# A nanobody against a bacterial plasmid stabilization system protein

Target, a bacterial plasmid stabilization system protein: MRLDRTPHFLRAYNKAPKQIQAAFDKQVALLLENLHHPSLRAKKYGVAGDVWQARINDDWRFYFKIAGDVYRMEEIKKHPKK

Starting nanobody: QLQLVESGGGLVQPGGSLRLSCEASGFPVSTGITYWYRQAPGKQRELVAFINSNGQTYYADSVKGRFTISRDNAKNTVYLQMNSLRPEDTAIYYCVTLVFFGYTARQYWGKGTPVTVSS

Predicted structure:
Amino acid sequence: MRLDRTPHFLRAYNKAPKQIQAAFDKQVALLLENLHHPSLRAKKYGVAGDVWQARINDDWRFYFKIAGDVYRMEEIKKHPKK
Amino acid sequence: QLQLVESGGGLVQPGGSLRLSCEASGFPVSTGITYWYRQAPGKQRELVAFINSNGQTYYADSVKGRFTISRDNAKNTVYLQMNSLRPEDTAIYYCVTLVFFGYTARQYWGKGTPVTVSS
């Protein structure tokens, strides 16, 4: 699998705290090895089914699409708490 | 033309030290993310440590306090200093770099360097 990053994702990544950037870099390594790695908790997000959500930590998520052999990073943001 | 050449593996006694090197050619190591993985016989490959383009580091819990990853940009090389080695550290160690070409990234693997920790 290969990895793409959208311009929007890059902006969101660079605005995130440095520790979140490093935590994402760990999670993307896991994703490239196995989409179903338990730490990712990767799942389809929304109704259209084209977007995946995965965990960075308790507070942060990242979002991606799968197109052929490419994971396209779309978004990284803090997950609202209830 | 992108290559990673690992070195520094070998046989060492428990409590000993080794320094692994991953020399890159065809790209600056400072622009990518360099990971160290290891795989012991009969086990799944595991992430040991990484250093990203910002110089931030990560260590697996099993190696924290014993292993240190570093980067020498002048030599285009990433190092893994392994101290207080244990028999459980016995594995083939792989250098892996995620290299960015604009929006696209590719993962490049070294051939691996074997490390044996044994009396």
């Amino acid at each position: 699998m290969r990895l793409d990053r959208t311009p929007h994702f890059l902006r969101a990544y660079n605005k995130a705290p440095k520790q979140i950037q490093a935590a994402f870099d760990k999670q993307v390594a896991l994703l490239l090895e196995n989409l179903h790695h338990p730490s990712l908790r990767a799942k389809k997000y929304g109704v259209a089914g084209d977007v995946w959500q995965a965990r960075i930590n308790d507070d942060w998520r990242f979002y991606f699409k799968i197109a052929g052999d490419v994971y396209r990073m779309e978004e990284i943001k803090k997950h609202p708490k209830k | 033309q992108l290559q990673l050449v690992e070195s520094g593996g070998g046989l060492v006694q428990p409590g000993g030290s080794l320094r692994l090197s991953c020399e890159a050619s065809g790209f600056p190591v400072s622009t990518g993310i360099t990971y160290w993985y290891r795989q012991a016989p009969g086990k799944q490959r595991e992430l040991v440590a990484f250093i990203n383009s910002n110089g931030q580091t990560y260590y697996a819990d099993s190696v924290k306090g014993r292993f240190t990853i570093s980067r020498d940009n002048a030599k285009n090389t990433v190092y893994l200093q392994m101290n207080s080695l244990r028999p459980e550290d016995t594995a083939i160690y792989y250098c892996v770099t995620l290299v960015f070409f604009g929006y696209t990234a590719r993962q490049y693997w070294g051939k691996g360097t074997p490390v044996t920790v044994s009396s």

Every structure and every shift in binding described here is computed, and none has been checked by experiment.

## The target's helix face and N-terminal strand

The first variant, Y35F with G102K, is a poorer predicted binder, so the starting design remains the parent sequence. Binder Y35 hydrogen-bonds to the backbone of target D25. Phenylalanine still rests on target A29 but has no hydroxyl to make that bond. Binder G102 only grazes target R5, and lysine finds no lasting partner. The missing hydroxyl is the likelier cause, though the mutations are not tested separately.

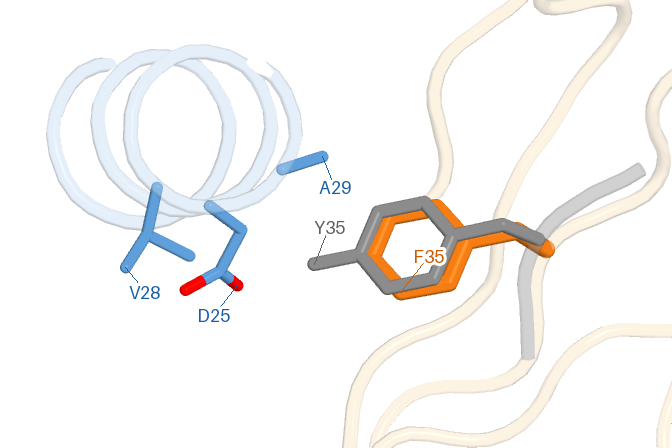
Y35F beside target D25, V28 and A29, with the old side chain gray, the new one orange and target residues blue. Only one of the repeated predictions is pictured each time, with dashes for its possible hydrogen bonds; the text follows the consensus of the predictions, so the two can differ.

Q56N with Y103R leaves computed binding about level, and neither is kept. The shorter asparagine loses the hydrogen bond to the backbone of target K18 and hardly reaches K18 or A22. Arginine preserves the backbone pairing with target R5 but trades packing on R5, P7 and L10 for a salt bridge to target D4. It also lies near the positive target R72, which may offset that attraction.

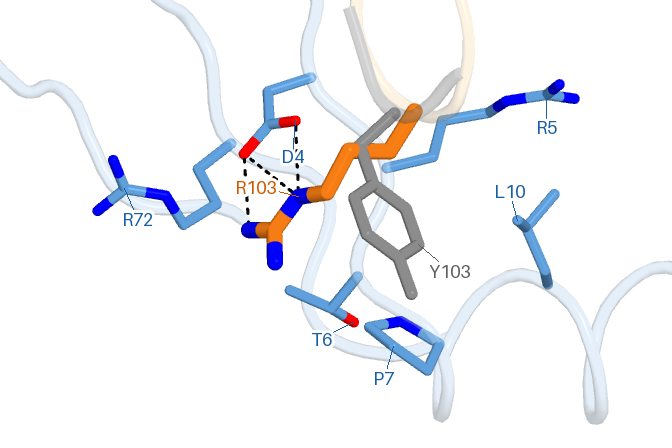
Y103R among target D4, R5, T6, P7, L10 and R72.

Combining I33Y with Y103F gives a large predicted loss, and the pair is dropped. In the parent sequence, I33 lies against target D25, while Y103 covers target R5, P7 and L10. The variant cannot be placed reliably on the target, so its contacts are unknown. Crowding by a bulky ring at binder position 33 is one possibility.

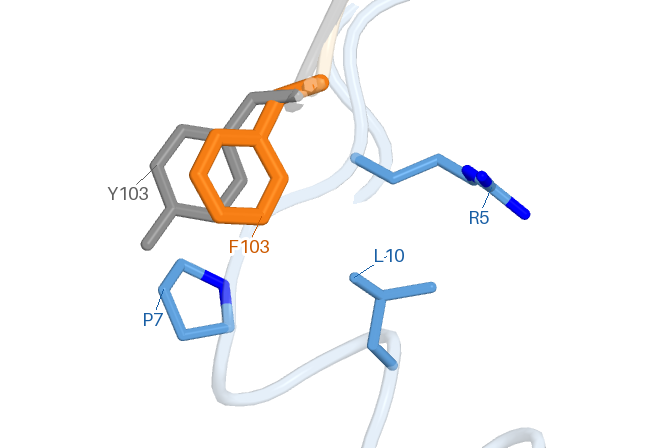
Y103F with target R5, P7 and L10.

T104Y and Q107L together make little predicted difference, and the parent sequence stands. Binder T104 hydrogen-bonds to target D4, whereas tyrosine only skims target R2, L3 and D4. Leucine at 107 sits against target L32 just as glutamine does. A new contact between binder L47 and target K26 may help make up for the lost bond.

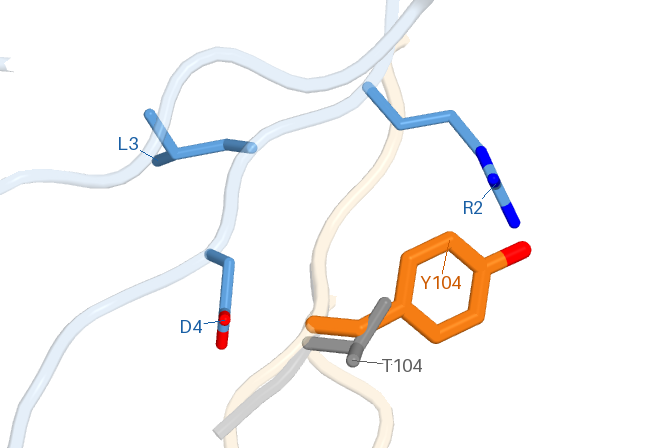
T104Y alongside target R2, L3 and D4.

With F100M and A105S, computed binding is essentially unchanged, and both are set aside. Methionine takes over the ring's contact with target R5. Serine keeps the backbone pairing with target L3 and replaces alanine's packing with a further hydrogen bond to that backbone. The backbone of binder G102 also bonds to target R5. The added bonds may do little more than repay the cost of removing water from polar groups.

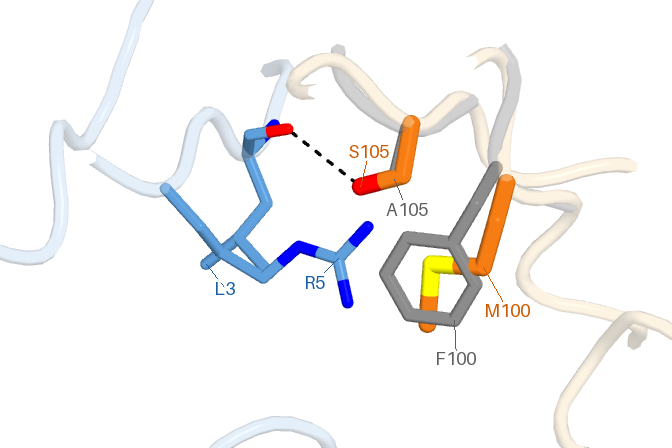
A105S and F100M next to target L3 and R5.

## Around target D25 and L32

N52M plus Q107V is expected to hurt badly and is discarded. Binder N52 hydrogen-bonds to target D25, and binder Q107 leans on target L32. No dependable bound structure emerges for the variant. Methionine cannot donate the hydrogen bond that asparagine offers an aspartate, which is a plausible cause, but valine may contribute too.

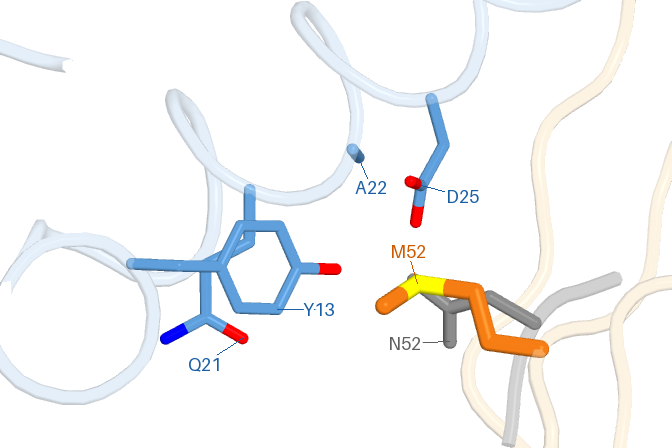
N52M near target Y13, Q21, A22 and D25.

Computed binding goes down sharply with I33L and Q56N, so neither carries forward. In the parent sequence, I33 contacts target D25 and Q56 reaches target K18 and A22, but the variant's position is too uncertain for comparison. Since Q56N is tolerated alongside Y103R, suspicion falls on I33L, although it only moves a branch along the side chain.

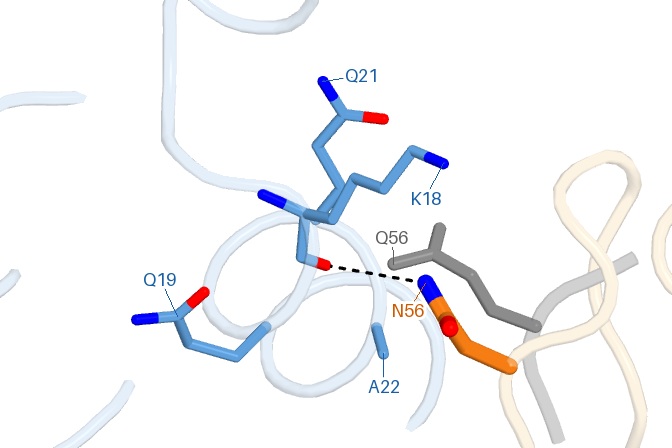
Q56N near target K18, Q19, Q21 and A22.

The variant carrying Y35R and L98V is a far poorer predicted binder and is not kept. It replaces both the tyrosine that engages target D25 and A29 and the leucine that meets target L32. The modelled complex is too uncertain to show new contacts. A flexible, charged arginine may be a poor substitute for the ring, and valine may be too short.

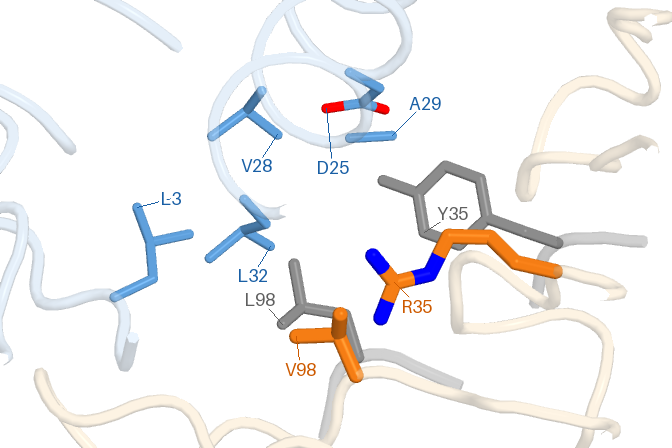
Y35R and L98V with target L3, D25, V28, A29 and L32.

## The CDR3 strand and binder position 50

Y103Q with A105G yields a predicted gain and becomes the parent sequence. Glutamine retains the backbone pairing with target R5 and the packing on R5 and P7, though it no longer reaches L10. Glycine stays paired with target L3 and adds a backbone hydrogen bond to target D4, while binder T104 loses its own bond to D4. Binder F100 now settles against target L3, perhaps using room freed by the alanine methyl. Neither mutation can be credited alone.

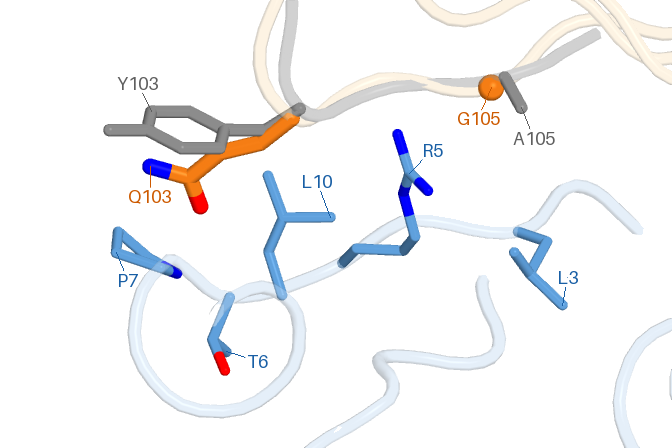
Y103Q and A105G along target L3, R5, T6, P7 and L10.

Pairing I33L with F50Y brings a large predicted loss, leaving the parent sequence in place. Leucine still touches target D25, and tyrosine hydrogen-bonds to the backbone of target A22 and K26. Binder L47 gains contact with target L30, the bond to target D4 passes from binder G105 back to T104, and binder N54 loses its bond to target Q21. These exchanges do not readily explain so steep a drop.

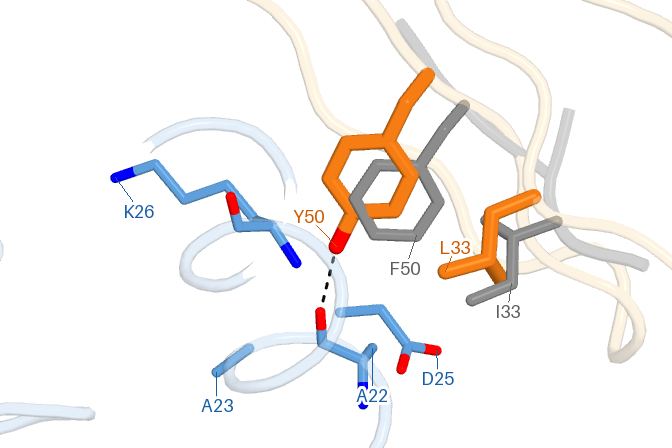
F50Y and I33L facing target A22, A23, D25 and K26.

F50L and T104I make a better predicted binder, and both join the parent sequence. Leucine gives up the ring's contact with target A22 but stays on D25 and K26. Isoleucine lies against target R2 and D4, which threonine only brushes. Around them, binder L47 meets target K26, binder Q103 hydrogen-bonds to target D4, and binder R106 reaches target R2. Charged side chains have carbon stems, and covering these with aliphatic groups may underlie the joint gain.

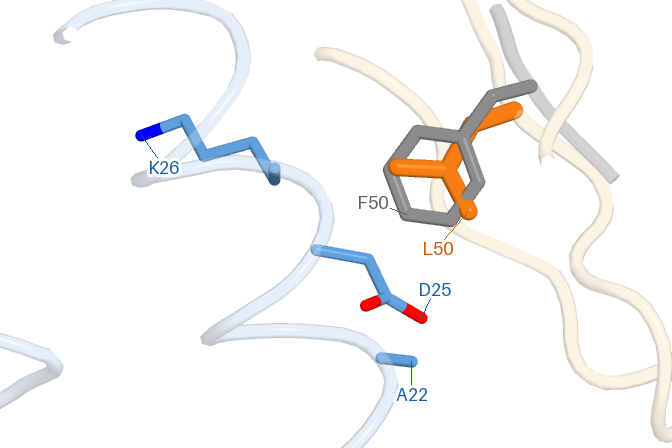
F50L facing target A22, D25 and K26.

## Binder position 35 and the base of CDR3

Y35V with L98N lowers computed binding and is dropped. Valine loses the hydrogen bond and packing at target D25 and scarcely reaches A29. Asparagine makes only glancing contact with target L3 and L32, where leucine sits against L32. Binder R106 also leaves target R2. Both mutations appear to leave nonpolar target surface less well covered.

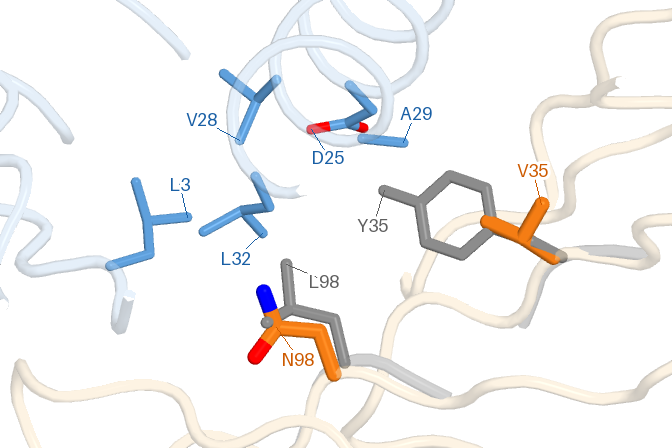
Y35V and L98N with target L3, D25, V28, A29 and L32.

Y35R and Y58F are expected to hurt as a pair, so the parent sequence is retained. Arginine touches target A29 but supplies neither tyrosine's hydrogen bond nor its packing at target D25. Phenylalanine at 58 preserves the contact with target K26. The contacts therefore point to binder position 35, in line with the other replacements there.

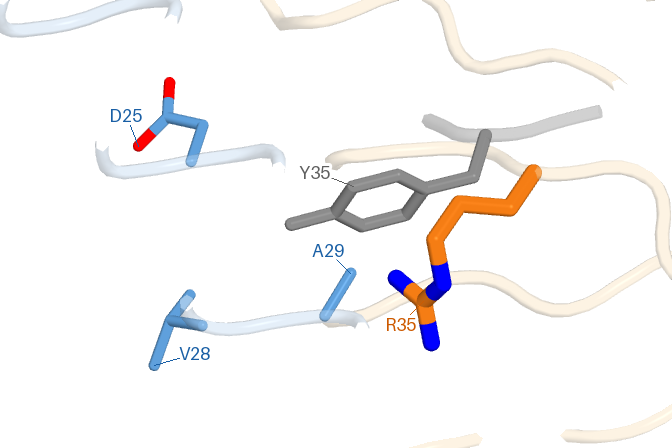
Y35R beside target D25, V28 and A29.

With R106Q and Q107L, computed binding goes up, and this variant becomes the parent sequence. The partners stay the same, with binder 106 on target R2 and binder 107 on target L32, so contacts alone do not explain the gain. Glutamine removes a positive charge beside the target's arginine, and leucine offers a more hydrophobic surface. Either could help, although Q107L brings no net benefit alongside T104Y.

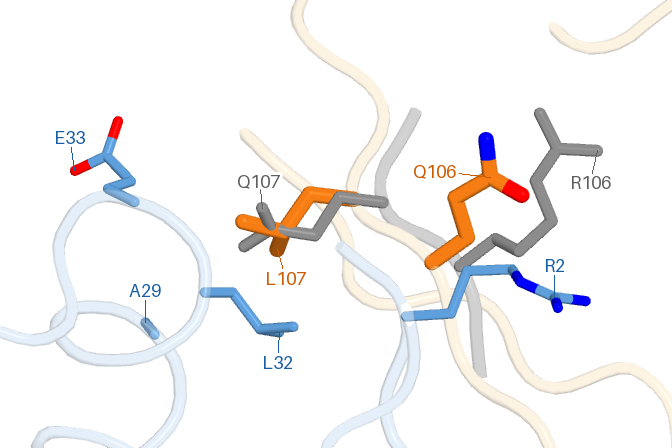
Q107L and R106Q near target R2, A29, L32 and E33.

## The surfaces around target D25 and D4

I33L together with L50K is a much poorer predicted binder and goes no further. Leucine at 33 stays on target D25, and lysine forms a salt bridge to it. However, that aspartate loses its hydrogen bond from binder N52 and its packing with binder Y35. New contacts from binder L107 and W109 to target E33 do not compensate. Lysine may disturb the aspartate's existing partners, but I33L accompanies a large loss wherever it appears.

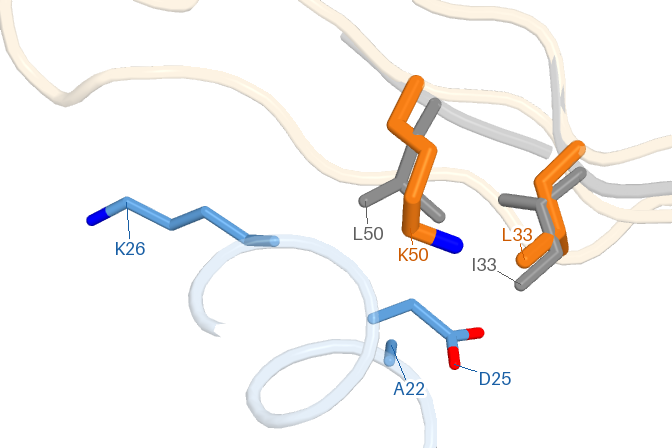
L50K and I33L facing target A22, D25 and K26.

Q103R with the reversion L107Q is predicted to be roughly neutral and is not adopted. Arginine keeps the backbone pairing with target R5, replaces the hydrogen bond to target D4 with a salt bridge, and stretches along D4 through P7. As before, the nearby positive charge of target R72 may cancel the benefit. Glutamine at 107 maintains the contact with target L32.

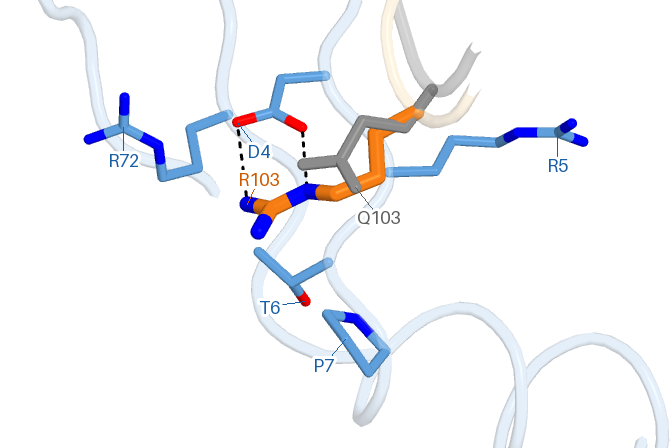
Q103R among target D4, R5, T6, P7 and R72.

Q103I and G105V send computed binding far down, and both are rejected. Isoleucine loses the hydrogen bond to target D4 and the backbone pairing with target R5. Valine remains paired with target L3, and binder Y37 picks up a contact with target E33. Both new side chains branch close to the backbone, which may keep this stretch of CDR3 from lying flush with the target strand.

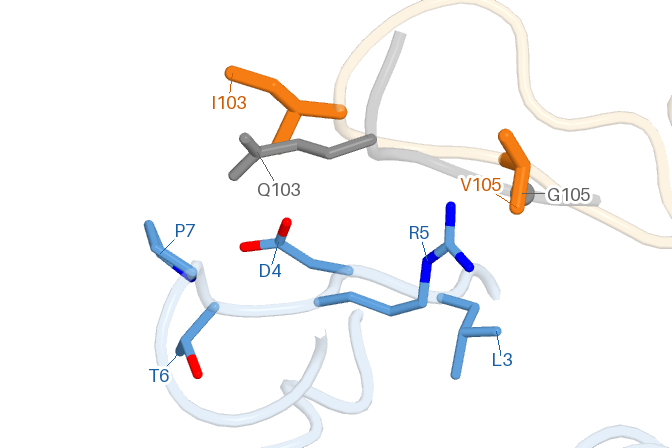
Q103I and G105V along target L3, D4, R5, T6 and P7.

For Y58L with L98Y, the result is a large predicted loss, and the parent sequence stays. Binder position 58 shifts from target K26 to A22 and A23. Tyrosine at 98 keeps target L32 and adds packing on target L3 and a hydrogen bond to its backbone. Meanwhile, binder F100 loses target L3 and binder W109 loses target E33, suggesting that the larger ring makes its contacts at its neighbors' expense.

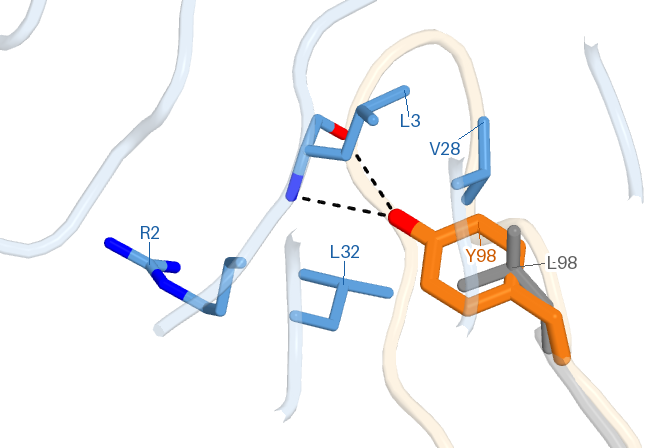
L98Y among target R2, L3, V28 and L32.

L50I combined with N52D is a poorer predicted binder and is not carried forward. Isoleucine holds on to target K26 but loses D25. Aspartate at 52 replaces a hydrogen bond to target D25 with a neighboring negative charge, and binder L98 slips off target L32. Repulsion between the aspartates is a likely contributor, though it cannot be separated from the lost packing.

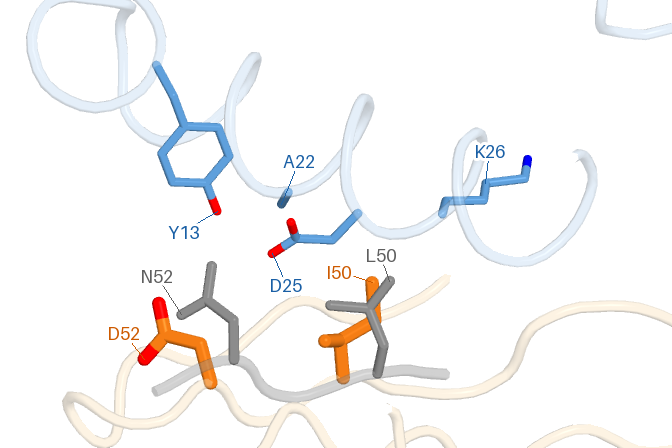
L50I and N52D near target Y13, A22, D25 and K26.

## The whole interface

The best design overall carries F50L, Y103Q, T104I, A105G, R106Q and Q107L, and is a far better predicted binder than the starting nanobody.

Final sequence: QLQLVESGGGLVQPGGSLRLSCEASGFPVSTGITYWYRQAPGKQRELVALINSNGQTYYADSVKGRFTISRDNAKNTVYLQMNSLRPEDTAIYYCVTLVFFGQIGQLYWGKGTPVTVSS

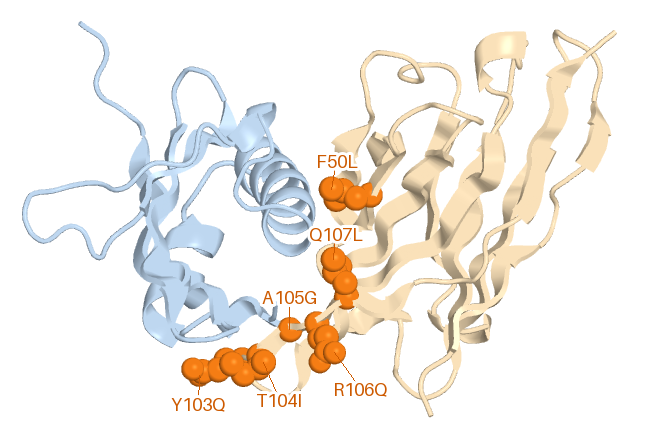
The final complex, with the target pale blue, the binder pale orange and side chains that differ from the start as orange spheres.

On the target helix, the predictions favor keeping binder I33, Y35 and N52 around target D25: isoleucine for packing, a tyrosine hydroxyl for the backbone, and a neutral amide as hydrogen-bond donor. Every variant that alters one of them loses predicted binding, though always with a second mutation present. Binder L47, L50 and Y58 cover target K26, binder Q56 reaches target K18 and Q21, and binder R45 forms a salt bridge with target E33.

Along the target strand, the predictions favor backbone pairing from binder 103 and 105 to target R5 and L3. The preferred binder residues are a polar glutamine at 103, an aliphatic isoleucine at 104, a small residue at 105 (glycine in the best design) and an uncharged glutamine at 106, beside target R2. Target L32 is best served by leucine at binder 98, while binder 107 accepts leucine or glutamine.

The same paired comparisons argue against an acid at binder 52, a change of size or polarity at 98, and branched side chains at 103 and 105 together. They also give little reward for simply adding salt bridges or hydrogen bonds, especially where these approach a like charge or displace existing contacts.